Scientist: The target is a nucleic acid-binding protein from Halobacteria.

Target sequence: MSDAHREFLDAVEFSDPRYLCCPAGHGSLPPRSVCPVCGATDLTERPLSREGEIVTYTRTNVSMPAFAEDTPYVTAIADFGPVQLTGQIGGDDEGVTIGTTVTPDVARTETDGERVLVFRPV

Starting minibinder sequence: RRRFEIAAIGYMEDGEPRYNATIYRKDGDDYTPVAYLDITAKSEKSFLEMAERQLDYFEQNYN

Co-folded model of the target and the binder:
Amino acid sequence: MSDAHREFLDAVEFSDPRYLCCPAGHGSLPPRSVCPVCGATDLTERPLSREGEIVTYTRTNVSMPAFAEDTPYVTAIADFGPVQLTGQIGGDDEGVTIGTTVTPDVARTETDGERVLVFRPV
Amino acid sequence: RRRFEIAAIGYMEDGEPRYNATIYRKDGDDYTPVAYLDITAKSEKSFLEMAERQLDYFEQNYN
């Protein structure tokens, strides 16, 4: 886990996640040293929107014998304005669809206890 | 070179693009299905983005 990724998850846990914004208003997350749209290096932190909107999701069923205990899970791409993020849906995922409003949160994986970005439907 | 590949069939349901996809583990010319995905995306481009993220996830988390 990179330092930037760890810092982002810390910020999510403290309800203050941020992204980098260039002078032209382009956002980048994960953080980058240059704007991926226009190449500006003069980047400033901005607060991430408190809510995002799902634009793509998948329900995934793993069937490999070595991992037969895996249950279905939902992964989503959520739009937070200047940036999009990927995370798994945490909690009740039955009502998830395109346009569902979500908030970012941090959960721990069951396999190794690592922190991961999740989305909670509102 | 990835060890996993994805194949999908797209269709429309309730006005939204849907994709039934299977991820396969590739061993030479042998393909073993390892996951089934029901993907809902706004467009084919968004589907391809999700497919890439799922393949990356499998490369990082499974053998």
């Amino acid at each position: 886990m990179s330092d930037a990724h760890r810092e982002f998850l810390d910020a999510v846990e403290f309800s203050d996640p941020r992204y980098l914004c260039c002078p032209a208003g382009h956002g980048s997350l994960p953080p980058r040293s240059v704007c991926p749209v226009c190449g500006a290096t003069d980047l400033t932190e901005r607060p991430l929107s408190r809510e995002g909107e799902i634009v793509t999701y998948t329900r995934t069923n793993v069937s490999m014998p070595a991992f037969a205990e895996d249950t279905p899970y939902v992964t989503a791409i959520a739009d937070f304005g200047p940036v999009q993020l990927t995370g798994q849906i945490g909690g009740d995922d039955e009502g998830v669809t395109i346009g569902t409003t979500v908030t970012p949160d941090v959960a721990r994986t069951e396999t190794d206890g690592e922190r991961v970005l999740v989305f909670r439907p509102v | 070179r990835r060890r996993f590949e994805i194949a999908a069939i797209g269709y429309m349901e309730d006005g939204e693009p849907r994709y039934n996809a299977t991820i396969y583990r590739k061993d030479g010319d042998d393909y073993t299905p390892v996951a089934y995905l029901d993907i809902t995306a706004k467009s084919e481009k968004s589907f391809l983005e999700m497919a890439e993220r799922q393949l990356d996830y499998f490369e990082q988390n499974y053998n």

All structures, and every verdict on binding, come from computation rather than measurement.

The first mutant of the binder is L37K/K42H. What happens?

Colleague: Leu37 rests against the target's Thr60, and Lys42 against its Ile98. Computed binding goes down sharply, and no reliable binding mode emerges. Losing leucine's nonpolar contact may matter, but the two changes cannot be separated.

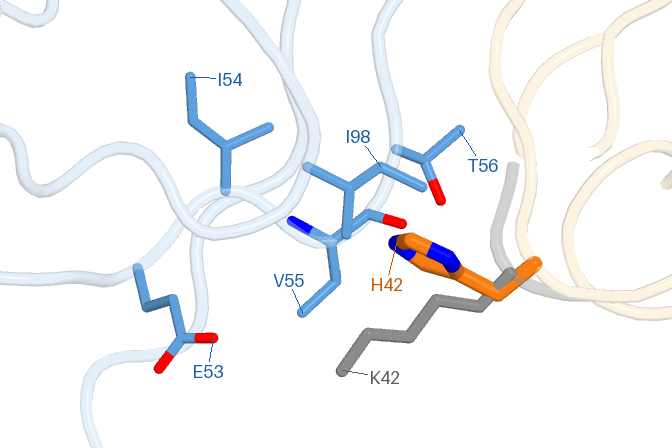
K42H overlaid on the earlier pose near target Glu53, Val55 and Ile98, with the old side chain gray, the new one orange and target residues blue. Here and below, any dashes link polar atoms that lie close in one sampled model; the text counts only contacts that most of the models share.

Scientist: Back on the starting design, what about E16Q/A41E?

Colleague: Glu16 grazes target Thr97 and Ile98, while Ala41, on the binder's third strand, grazes target Val55, Thr56 and Ile98. The pair is computed to be very unfavorable, leaving the binder's placement uncertain. Glutamate may fit poorly there, though either change could be responsible.

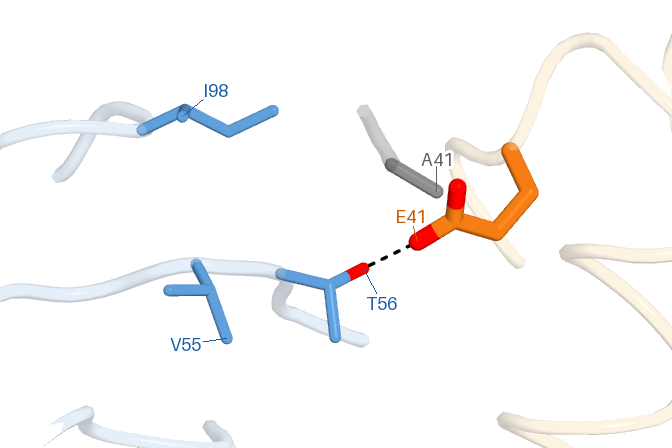
A41E beside target Val55, Thr56 and Ile98.

Scientist: And A41Y alone, beside those same target residues?

Colleague: The modelled interaction gets weaker, with no dependable pose. The aromatic ring probably needs more room than alanine's methyl group occupies.

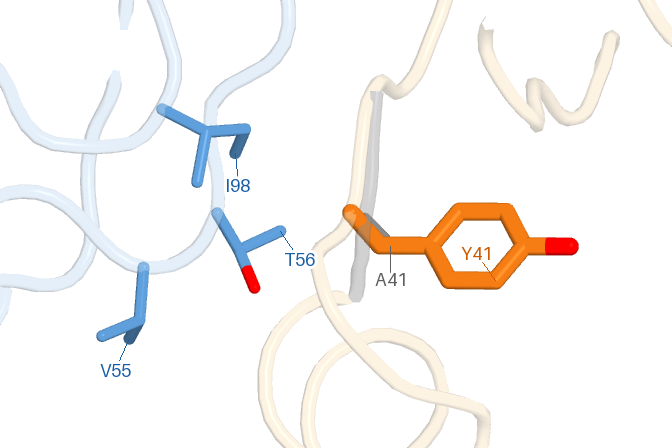
A41Y beside target Val55, Thr56 and Ile98.

Scientist: What does A41V do in that spot?

Colleague: It is expected to reduce affinity, and the docking is again uncertain. Even a small branched side chain may crowd this position.

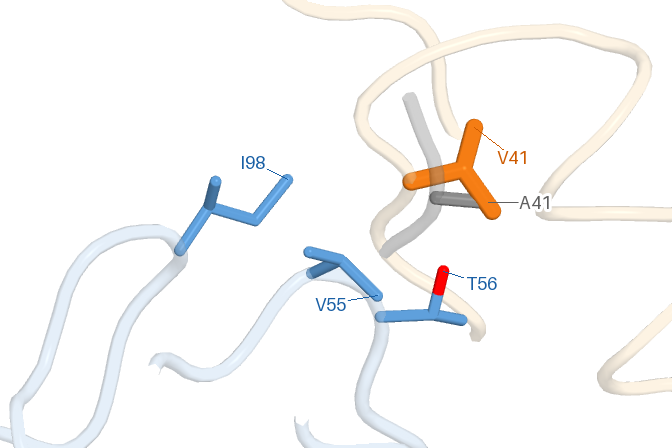
A41V with target Val55, Thr56 and Ile98.

Scientist: How does D38A/Q54R fare?

Colleague: Asp38 pairs backbone to backbone with target Arg59, and Gln54, on the binder's helix, touches target Thr58. Computed binding drops steeply, and no convincing complex forms. Alanine can make the same backbone hydrogen bond, so side-chain size or charge at either site is the likelier cause.

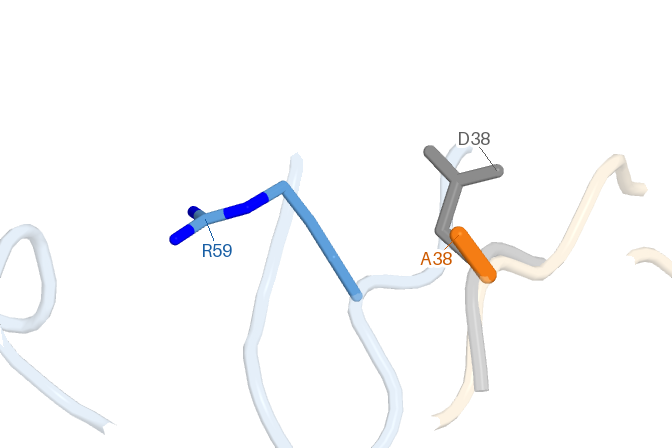
D38A overlaid on the earlier pose beside target Arg59.

Scientist: What about L37V/M50F?

Colleague: Leu37 meets target Thr60, while Met50 reaches from the helix to target Thr56, Tyr57, Thr58, Ala76 and Ile77. The modelled interaction gets much weaker, without a settled pose. A rigid ring may not fit where flexible methionine does, although shortening Leu37 could also contribute.

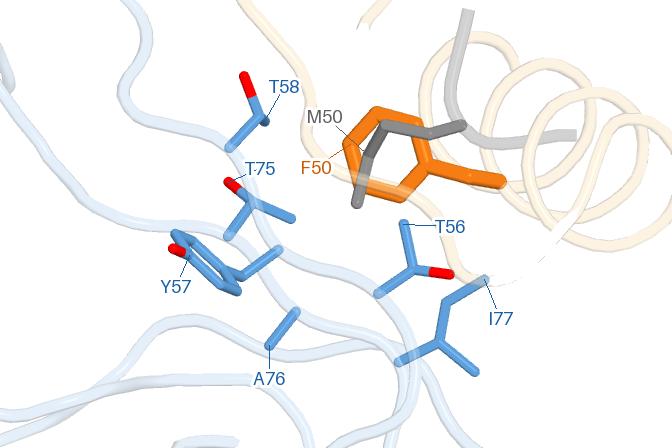
M50F among target Thr56, Tyr57, Thr58, Ala76 and Ile77.

Scientist: And E49L?

Colleague: Glu49, on the helix, only brushes target Ile77. This change is computed to be highly favorable, and the mutant becomes the working design. Leu49 nestles against that isoleucine, which probably suits a nonpolar neighbor better than a carboxylate. Binder Arg53 loses its contact there, while Thr40 gains a backbone hydrogen bond to target Thr56.

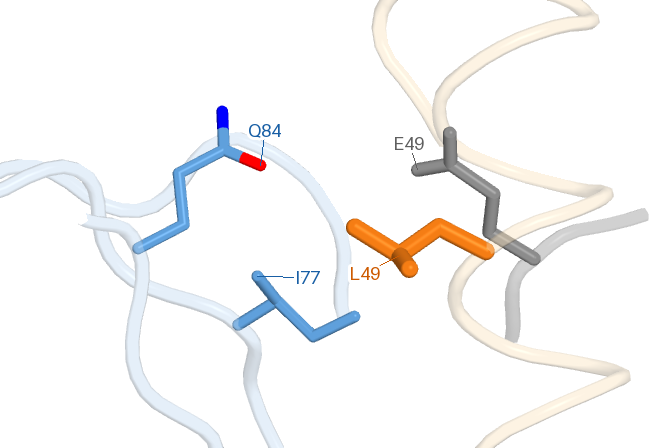
E49L near target Ile77 and Gln84.

Scientist: With Leu49 in place, what does T40I/F58L do?

Colleague: Thr40 lies against target Tyr57 and Ile98, its backbone bonding to target Thr56 and Tyr57. Phe58 skims target Val62 and Tyr73. Computed binding goes down. Ile40 keeps threonine's contacts, whereas Leu58 makes no lasting contact, and binder Pro33 loses a hydrogen bond to target Ser63. Other contacts appear, so the cause is unclear.

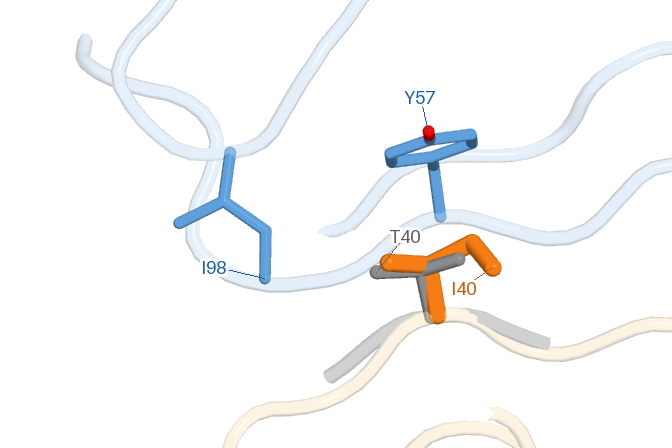
T40I beside target Tyr57 and Ile98.

Scientist: What about Q54M, where the glutamine touches target Thr58?

Colleague: It is computed to be unfavorable. Met54 keeps that contact and adds target Thr60 and Thr75, but binder Tyr62 leaves target Met64. Extra local packing may come at the expense of fit elsewhere.

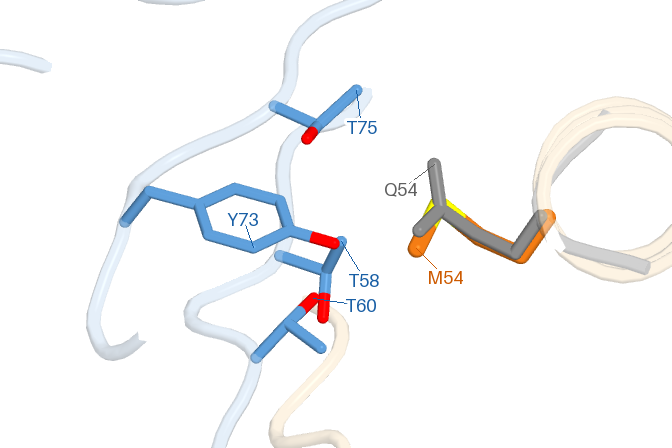
Q54M among target Thr58, Thr60, Tyr73 and Thr75.

Scientist: And L49F/R53Y?

Colleague: Leu49 sits against target Ile77, and Arg53 hydrogen bonds to target Thr86. The pair is expected to reduce affinity greatly. Phe49 still meets the isoleucine, and Tyr53 touches target Thr75 and Thr86, but the hydrogen bond is gone, as is the one from binder Thr40 to target Thr56. Those losses may outweigh the added packing.

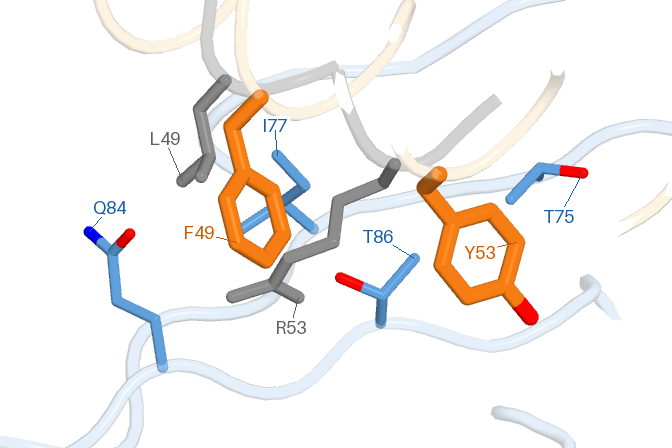
L49F/R53Y near target Thr75, Ile77, Gln84 and Thr86.

Scientist: How does K42R compare?

Colleague: Lys42, in a loop, touches target Val55 and Ile98 and pairs with that valine's backbone. Computed binding goes up, so Arg42 joins Leu49 in the working design. Of those contacts, arginine keeps only the one with Ile98 here, so they don't explain the gain.

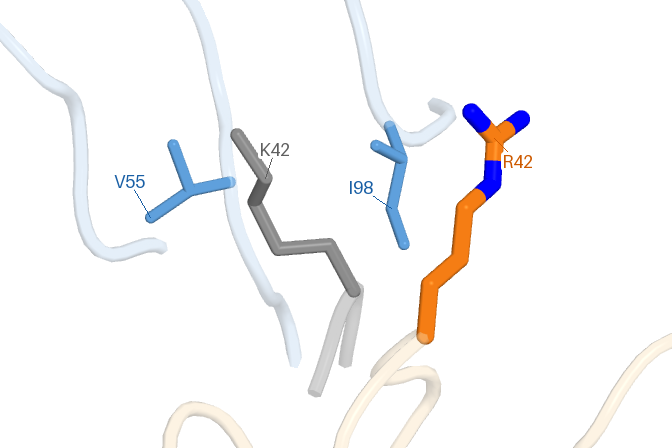
K42R beside target Val55 and Ile98.

Scientist: What about A7S?

Colleague: Ala7, on the binder's first strand, has no persistent contact with the target. Computed binding is essentially unchanged, and alanine stays. Serine makes no lasting contact either. Binder Arg42 regains target Val55 and forms a salt bridge with target Glu53, without evident benefit.

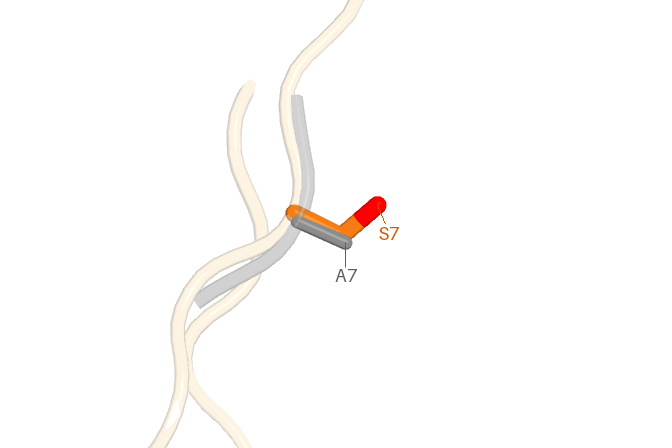
A7S, with no target residue close enough to draw.

Scientist: And V34A?

Colleague: Val34 hydrogen bonds through its backbone to target Ser63 and touches target Met64. The modelled interaction holds about steady, and the change is not kept. Alanine preserves those contacts, suggesting that the backbone matters most here.

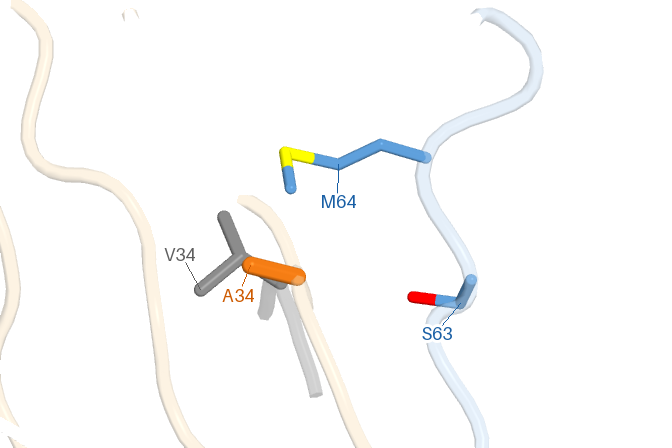
V34A beside target Ser63 and Met64.

Scientist: What does A41W do?

Colleague: In the working design, Ala41 lightly touches target Thr56 and Ile98. The change is computed to be strongly unfavorable. No trustworthy pose results, probably because the bulky indole cannot be accommodated.

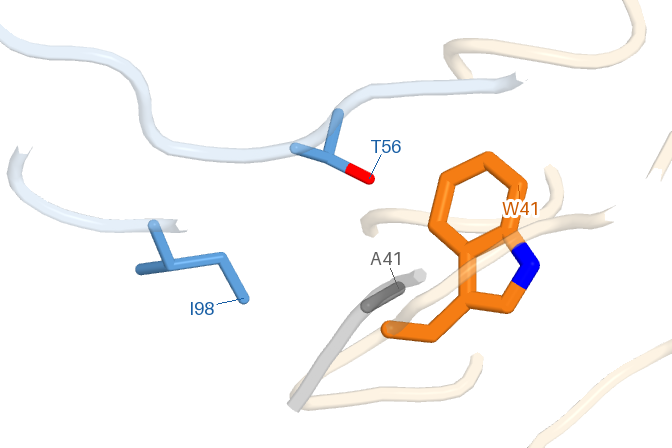
A41W beside target Thr56 and Ile98.

Scientist: And A41G, at the same site?

Colleague: Computed binding falls a long way. Glycine grazes target Val55, Thr56 and Ile98, but binder Thr40 loses its backbone hydrogen bond to Thr56. Removing the methyl group may loosen the strand or leave a small gap.

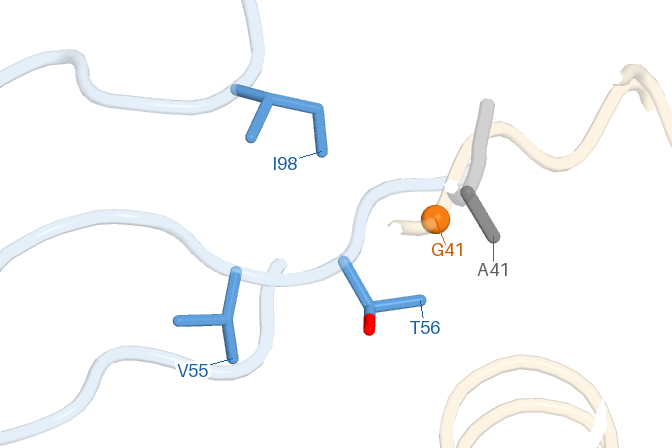
A41G with target Val55, Thr56 and Ile98.

Scientist: How about A41R there?

Colleague: The modelled interaction gets far weaker, and the binder has no well-defined placement. A long, charged side chain seems ill suited to a space that fits alanine.

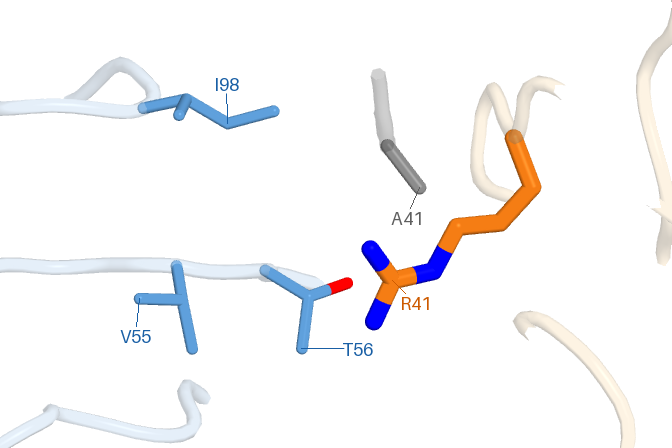
A41R beside target Thr56 and Ile98.

Scientist: What happens with Y11W/S46A?

Colleague: Tyr11, on the first strand, makes no regular target contact, and Ser46, on the helix, just reaches target Val55 and Thr56. The pair is expected to enhance affinity, and both enter the working design. Ala46 settles against those two residues, while Trp11 still lacks a stable contact. Binder Arg42 re-engages target Val55, and Arg53 bonds to the backbone of target Gln84. Better nonpolar packing by alanine is plausible, but its effect is not isolated.

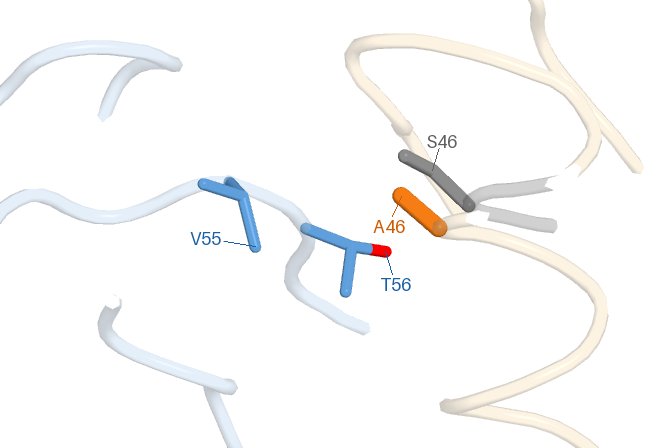
S46A beside target Val55 and Thr56.

Scientist: And I39K?

Colleague: Ile39, on the third strand, leans on target Thr58. Computed binding goes down heavily, with no credible pose. Lysine probably brings a charge into a sheltered spot that suits a nonpolar side chain.

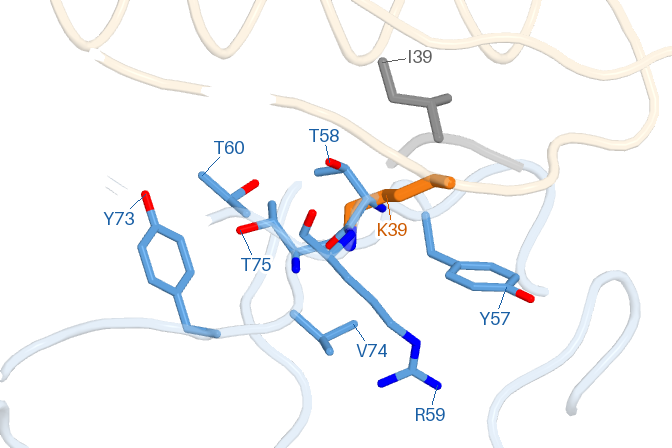
I39K overlaid on the earlier pose near target Tyr57, Thr58, Thr60 and Thr75.

Scientist: Which design comes out best overall?

Colleague: The one carrying Y11W/K42R/S46A/E49L. Its predicted binding is much stronger than the starting design's, and its interface is modelled with confidence.

Final sequence: RRRFEIAAIGWMEDGEPRYNATIYRKDGDDYTPVAYLDITARSEKAFLLMAERQLDYFEQNYN

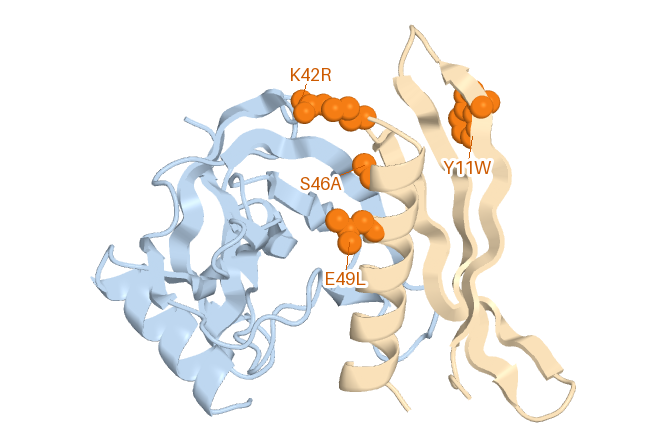
The final complex, with the target pale blue, the binder pale orange and the side chains that differ from the start as orange spheres.

Scientist: So what does this target want from a binder?

Colleague: The predictions favor a binder strand and adjoining loop, Val34 through Arg42, pairing with the backbone of target Ser63, Asn61, Arg59, Tyr57 and Val55. Along that stretch they favor nonpolar Leu37 and Ile39 over target Thr58, alanine at position 41, and arginine at 42, which reaches target Glu53 in the final model.

On the binder's helix, they favor leucine at 49 against target Ile77. The best model also has small Ala46 beside target Val55, flexible Met50 between target strands, and Arg53 hydrogen bonding to target Gln84 and Thr86.

They argue against enlarging or shrinking binder Ala41, lysine at 39 and methionine at 54. Aromatic rings at binder positions 49, 50 and 53 also look best avoided, though that evidence comes only from paired changes.